Scientist: The target is a ketosteroid isomerase-like protein from Frankia: MTIAPDAVAVVRAFTTALGAGDVGTCLGLLAEDIVFAEAASLPFGGEWVGKSGFVALLKAVGRDYDVRLEPPTVDAAGDAVLVRVFGTFTSRRTGRSMPMKVLDLYRLRDGLVVRVDVYYQDCLALRELGGHPSDGAAEAATR

The starting nanobody is: EVQLVESGGGLVQAGGSLRLSCVASGIISLSDIMAWYRQPPGNERDWVATILGERTFYADSVKGRFTVSRDNAKNTLYLQMNSLEPEDTATYYCWDTERKIWGQGTLVTVSS

Predicted complex (target, then binder):
């Protein structure tokens, strides 16, 4: 299987813009019906739909974490584009940090990003780092 | 040390056209990903257009009226603005996405 001729270039542009905080460029590279699928166990888990969903996802992540990304690697993978993400997540709640490896699988339609499936090496550790609000966490704090 | 300098702004009547330029100073060429933003008076900066190599991307409000292009030999990014409307009045900024640097801005005023 082959991907569209410029798919890797589009995804590299998206990841570069995202790392630079260039949200406008990111929005221009997304299809109107874009879906970001985040791991369900995380505080920002689930599917985030549309360009407004993307902006909401950025805000949801930023509520619990400060994220610093290293330049990722971007490669064709069959009919998709695979991005290997390396970064440091810092809890806004506690100031603790941890490194995290993430794989993003990008799919495109007509030269625009239409779906991103995100896979974290350690969802449990990331969730715990963020101080995920739950009845258990609140009960532990009161004990 | 790279600096971006915009030019070509000015006063134009509605329906008119302007061409903005953004020149990188120094020996470094423009990045592959370059963008135009604009800041209307009293408002936040809004994304206008991005160029990635030969591909171009536009905000809905300017599609069909604005064209971003580049001339690598002149190390220059352009924004051709046609069918200008009063709501296009803003300071226009060149942005180098890879280097994270802004130009100083050029004012465009569109009179009705």
């Amino acid at each position: 299987m082959t991907i569209a001729p410029d798919a890797v270039a589009v995804v590299r542009a998206f990841t570069t813009a995202l790392g630079a905080g260039d949200v406008g460029t990111c929005l221009g590279l997304l299809a109107e019906d874009i879906v970001f699928a985040e791991a369900a166990s995380l505080p920002f888990g689930g599917e985030w739909v549309g360009k407004s969903g993307f902006v909401a996802l950025l805000k949801a992540v930023g509520r619990d974490y400060d994220v610093r990304l290293e330049p990722p690697t971007v490669d064709a993978a069959g009919d998709a584009v695979l991005v290997r993400v390396f970064g440091t997540f810092t809890s806004r709640r506690t100031g603790r940090s941890m490194p995290m490896k993430v794989l993003d699988l990008y799919r495109l339609r007509d030269g625009l990003v239409v779906r991103v499936d995100v896979y974290y090496q350690d969802c449990l550790a990331l969730r715990e780092l963020g101080g995920h609000p739950s009845d258990g966490a609140a009960e532990a704090a009161t004990r | 040390e790279v600096q971006l300098v915009e030019s070509g702004g000015g006063l134009v009547q509605a329906g008119g056209s302007l061409r903005l330029s953004c020149v990188a100073s120094g020996i470094i060429s423009l990045s592959d990903i370059m963008a135009w933003y604009r800041q209307p008076p009293g408002n936040e900066r809004d994304w206008v257009a991005t160029i990635l190599g030969e591909r171009t991307f536009y905000a809905d409000s300017v599609k069909g009226r604005f064209t971003v292009s580049r001339d690598n030999a002149k190390n220059t990014l352009y924004l051709q603005m046609n069918s200008l409307e009063p709501e296009d009045t803003a300071t226009y900024y060149c942005w180098d996405t890879e280097r994270k640097i802004w130009g100083q801005g050029t004012l465009v005023t569109v009179s009705s």

Colleague: All structures and binding outcomes here are computer predictions, not measurements.

Scientist: Numbering sequentially along each chain, the first candidate is p.Glu98Asp in the nanobody's CDR3. Glu98 only grazes the target's Thr16. What happens?

Colleague: It is predicted to be harmful, so the starting design remains our template. No reliable binding pose emerges, which losing so faint a contact hardly explains.

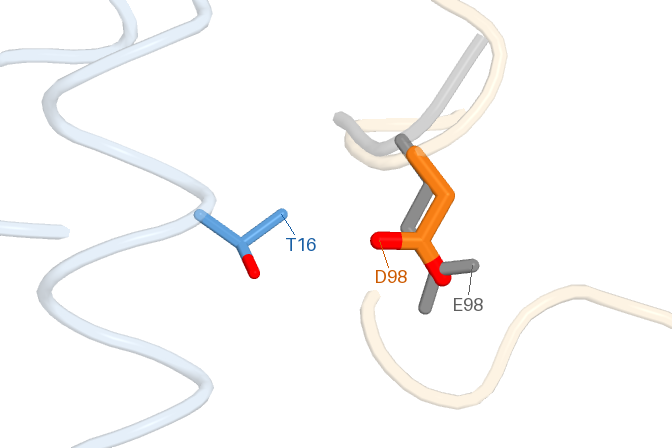
The p.Glu98Asp site near target Thr16, with the old side chain gray, the new one orange and target residues blue. Dashes in these pictures mark polar contacts in a single prediction; some don't hold up in repeat predictions, and the text doesn't count them.

Scientist: What about p.Leu52Val in CDR2? Leu52 rests against the target's Val10 and Ala13.

Colleague: That mutation is predicted to be very helpful, and it enters the template. Val52 keeps only the Ala13 contact. The shorter side chain may let the nanobody sit more comfortably against this helix.

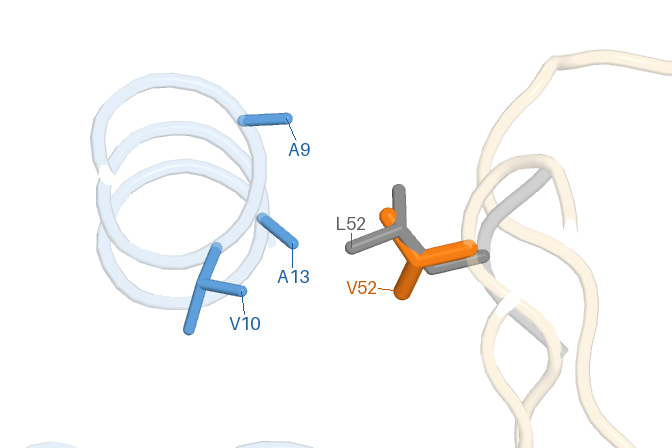
The p.Leu52Val site with target Ala9, Val10 and Ala13.

Scientist: In CDR3, Thr97 touches the target's Thr16, Ala17 and Asp22, hydrogen-bonding to the aspartate. How does p.Thr97Lys fare?

Colleague: Predicted to be very harmful, it leaves the complex without a dependable pose. Lysine could in principle pair with Asp22, but is probably too long for this spot.

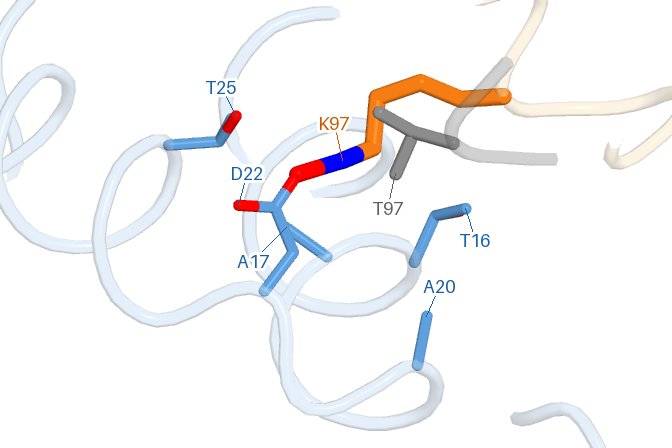
The p.Thr97Lys site with target Thr16, Ala17 and Asp22.

Scientist: Ile33 in CDR1 lies against the target's Ala13 and Thr16. What does p.Ile33Leu do?

Colleague: The swap is predicted to be strongly harmful. Leucine touches the same residues, so the contacts don't explain it. Isoleucine's branching close to the backbone may matter.

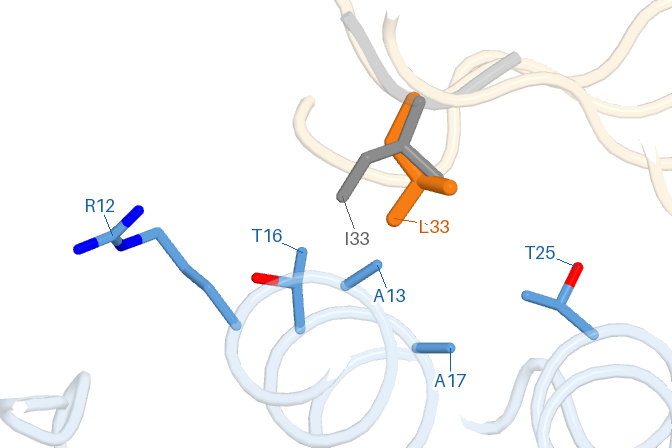
The p.Ile33Leu site with target Ala13 and Thr16.

Scientist: And p.Val52Tyr, where the template's valine meets the target's Ala13?

Colleague: Tyrosine is predicted to be highly harmful, and the placement of the nanobody becomes uncertain. A large ring likely crowds a site where even leucine seems oversized.

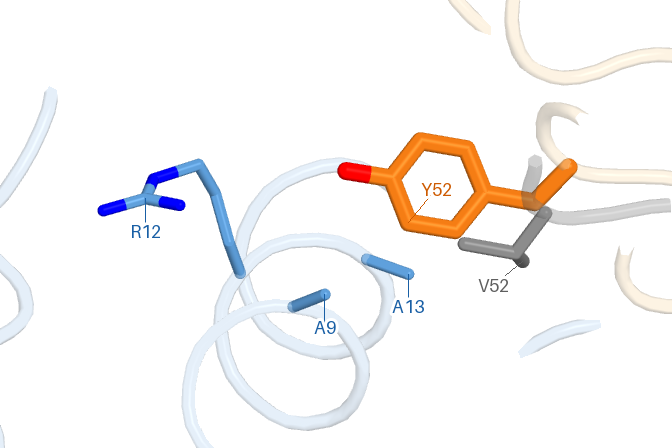
The p.Val52Tyr site with target Ala9, Arg12 and Ala13.

Scientist: Suppose p.Ile33His replaces the isoleucine touching the target's Ala13 and Thr16.

Colleague: That is predicted to be very harmful, with no trustworthy pose. A flat, polar ring is presumably a poor match for the methyl groups on this helix face.

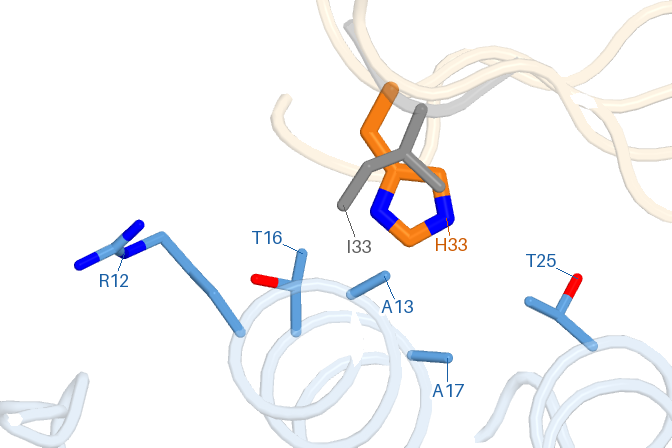
The p.Ile33His site with target Arg12, Ala13 and Thr16.

Scientist: How about p.Ile33Lys, at that same contact with Ala13 and Thr16?

Colleague: Lysine too is predicted to be severely harmful, again leaving the pose unresolved. Its charge may be unwelcome near the target's Arg12, though all the replacements together suggest a need for isoleucine's particular shape.

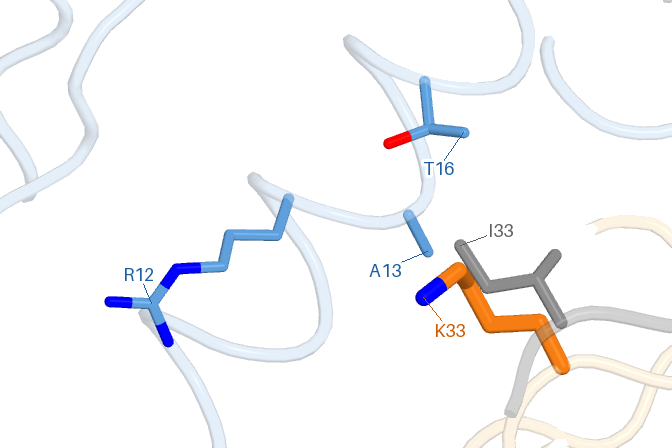
The p.Ile33Lys site with target Arg12, Ala13 and Thr16.

Scientist: Take p.Thr97Leu. The threonine contacts the target's Thr16 and Ala17 and hydrogen-bonds to Asp22.

Colleague: This one is predicted to be helpful and is carried forward. Leu97 gives up the hydrogen bond and Thr16 but still lies against Ala17 and Asp22, while the nanobody's Val52 now also reaches Ala9. A snug nonpolar fit seems worth more than that bond.

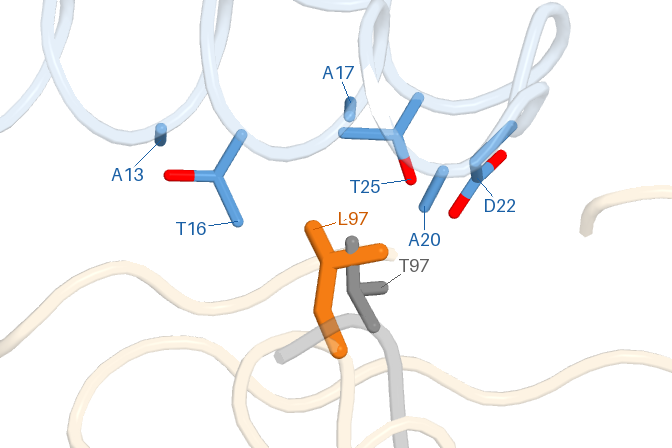
The p.Thr97Leu site with target Thr16, Ala17 and Asp22.

Scientist: With Val52 now touching the target's Ala9 and Ala13, what does p.Val52Leu do?

Colleague: Restoring leucine is predicted to be very harmful, and no convincing pose results. This agrees with the earlier comparison, suggesting that the helix leaves little room here.

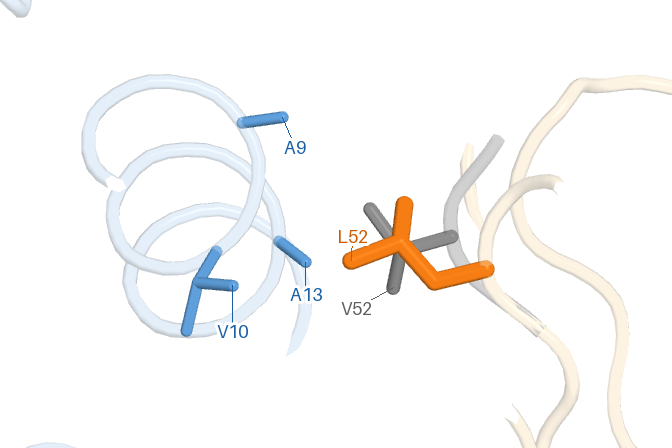
The p.Val52Leu site with target Ala9, Val10 and Ala13.

Scientist: Arg55 in CDR2 forms a salt bridge with the target's Asp6. What comes of p.Arg55Lys?

Colleague: The template takes on this mutation, which is predicted to be helpful. Lys55 keeps the salt bridge and nestles against the target's Asp6, Val10 and Gly111. Its slimmer tip perhaps fits better while supplying the same charge.

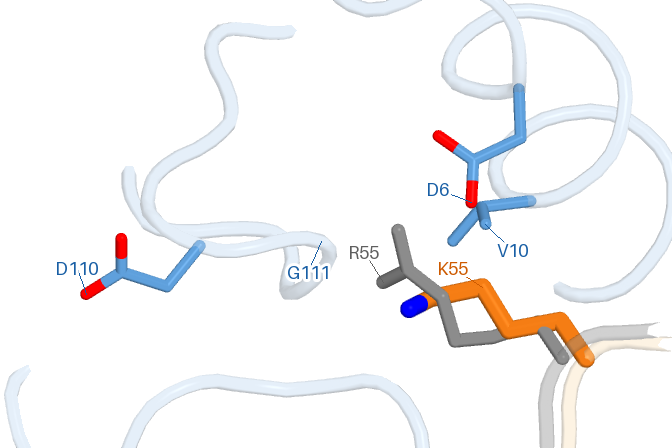
The p.Arg55Lys site with target Asp6, Val10 and Gly111.

Scientist: Leu97 sits against the target's Ala17 and Asp22. What about p.Leu97Phe?

Colleague: Phenylalanine is predicted to be strongly harmful, with no reliable arrangement of the complex. Being hydrophobic is apparently not enough, and the rigid ring probably exceeds the available space.

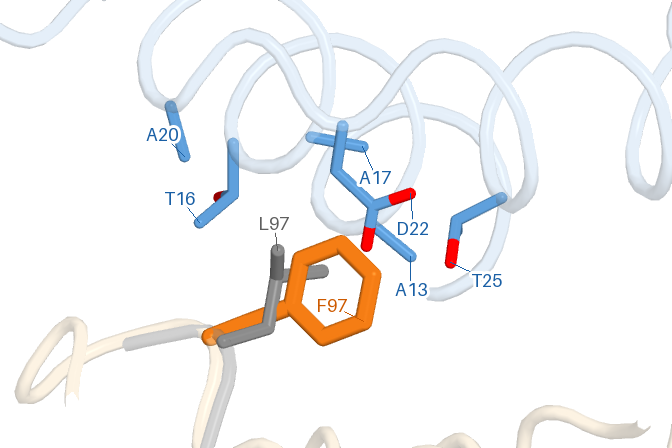
The p.Leu97Phe variant laid onto the template's pose, with target Ala17 and Asp22.

Scientist: Thr50 in CDR2 touches the target's Thr25 and hydrogen-bonds to it. How does p.Thr50Leu compare?

Colleague: It is predicted to be harmless but no real gain, so the template keeps threonine. Leu50 contacts Thr25 and Leu29 without that bond. In the nanobody's framework, Trp47 gains a hydrogen bond to Thr25, while Tyr37 loses one to the target's Gly24 backbone. These changes may cancel out.

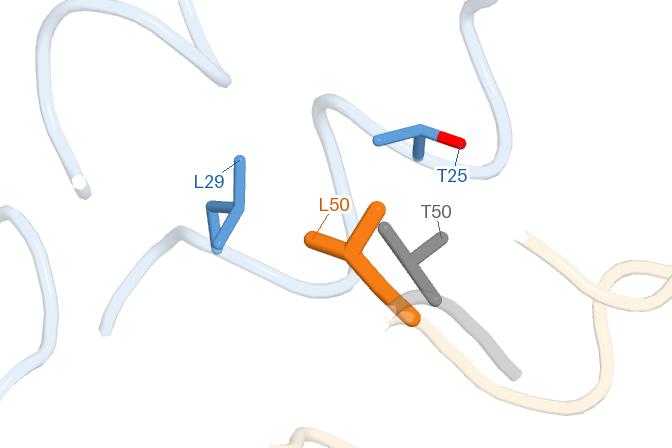
The p.Thr50Leu site with target Thr25 and Leu29.

Scientist: Next is p.Lys100Arg in CDR3, where lysine leans on the target's Ala20.

Colleague: Arginine is predicted to be helpful and joins the template. It keeps the Ala20 contact and adds a hydrogen bond to the target's Gly19 backbone. Its long reach and broad, hydrogen-donating tip plausibly suit a carbonyl at the end of this helix.

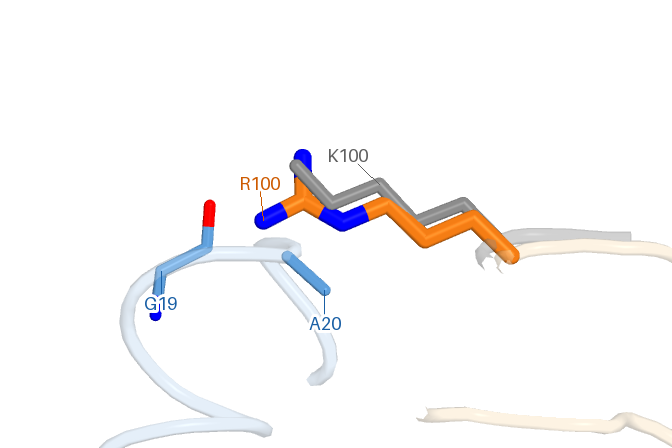
The p.Lys100Arg site with target Gly19 and Ala20.

Scientist: Trp95 in CDR3 hydrogen-bonds to the target's Asp22. What follows from p.Trp95Phe?

Colleague: The mutation is predicted to be very harmful. Phe95 still touches Asp22 but lacks tryptophan's ring NH, which likely deprives the carboxylate of an important partner.

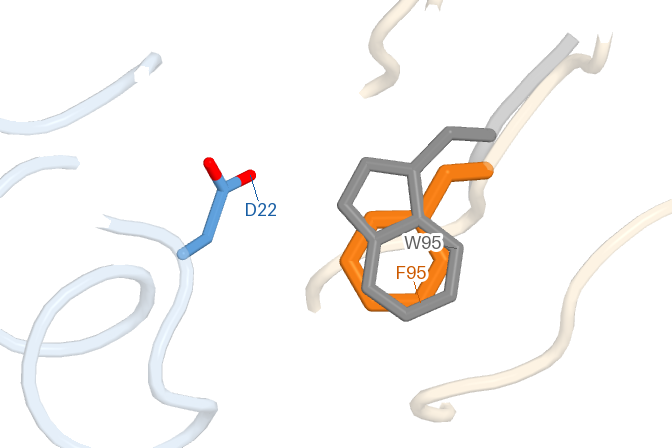
The p.Trp95Phe site with target Asp22.

Scientist: And p.Thr50Ser, given threonine's contact and hydrogen bond with the target's Thr25?

Colleague: Serine is predicted to be highly harmful, although it keeps both interactions. Elsewhere, the nanobody's Phe57 gains contact with Gly28 and Leu97 with Thr16, while Val52 loses Ala9. Since leucine is tolerated, threonine's methyl group may matter more than its hydroxyl.

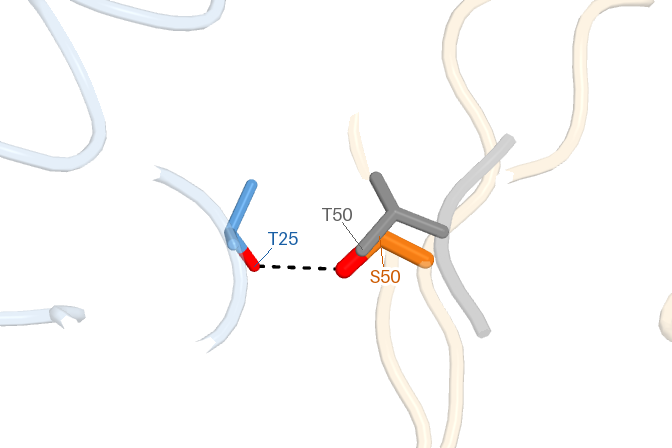
The p.Thr50Ser site with target Thr25.

Scientist: Arg100 bonds to the target's Gly19 backbone and touches Ala20. What does p.Arg100Asn do?

Colleague: This is predicted to be severely harmful, leaving the pose in doubt. Asparagine can donate hydrogen bonds, but is uncharged and probably too short to reach as arginine and lysine do.

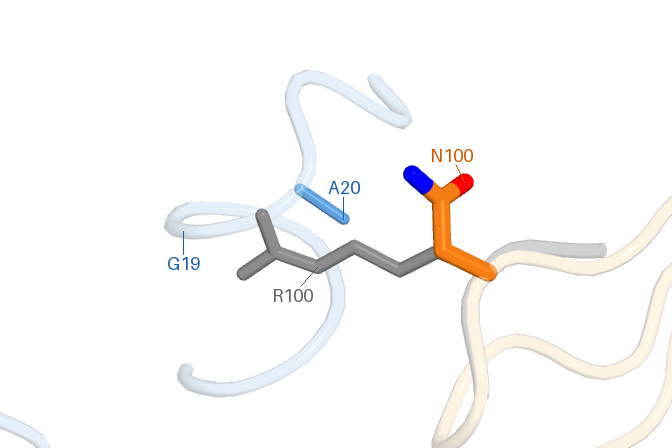
The p.Arg100Asn variant laid onto the template's pose, with target Gly19 and Ala20.

Scientist: What about p.Thr50Asn, replacing the threonine that touches and bonds to the target's Thr25?

Colleague: Asparagine is predicted to be very harmful. It merely brushes the target's Thr25, Gly28 and Leu29, though the nanobody's Leu97 picks up Thr16. As with serine, too little nonpolar bulk is a plausible cause.

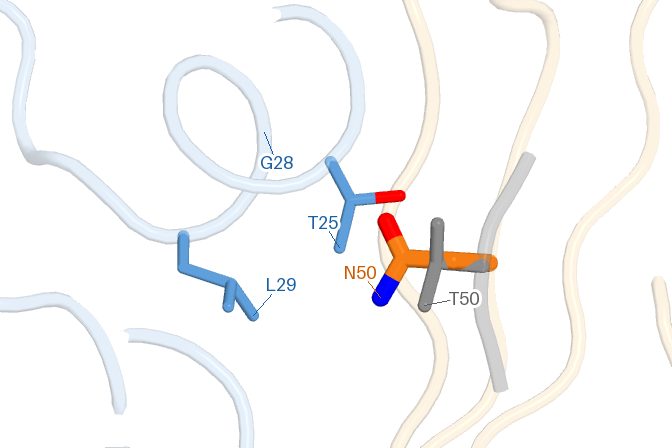
The p.Thr50Asn site with target Thr25, Gly28 and Leu29.

Scientist: Which design comes out best overall?

Colleague: The template carrying p.Leu52Val/p.Arg55Lys/p.Thr97Leu/p.Lys100Arg is predicted to bind far better than the start, with a confidently modelled interface. Its sequence is: EVQLVESGGGLVQAGGSLRLSCVASGIISLSDIMAWYRQPPGNERDWVATIVGEKTFYADSVKGRFTVSRDNAKNTLYLQMNSLEPEDTATYYCWDLERRIWGQGTLVTVSS

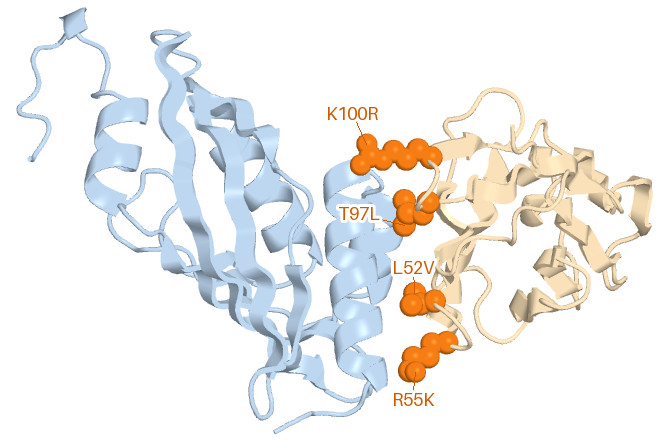
The whole final complex, with the target pale blue, the nanobody pale orange and side chains that differ from the start as orange spheres.

Scientist: So what does this target want from a binder?

Colleague: The predictions favor closely fitting aliphatic side chains against its alanine-rich helix: Ile33 on Ala13 and Thr16, Val52 on Ala9 and Ala13, and Leu97 on Ala17 and nearby Asp22. Nanobody position 50, facing Thr25, seems to need some nonpolar bulk, from threonine or leucine.

For polar contacts, they favor Lys55 pairing with the target's Asp6, Trp95 donating a hydrogen bond to Asp22, and Arg100 reaching the Gly19 backbone. The nanobody's Tyr37 also bonds to Asp22, Trp47 covers Gly24, Thr25 and Gly28, and Phe57 meets Leu29 and Leu112. Those positions are untested, as is its Asp60, which sits near the target's like-charged Glu32.

In the nanobody, the predictions argue against replacing Ile33 or Trp95, enlarging Val52, putting lysine or phenylalanine at 97, using serine or asparagine at 50, and shortening the side chains at 98 or 100.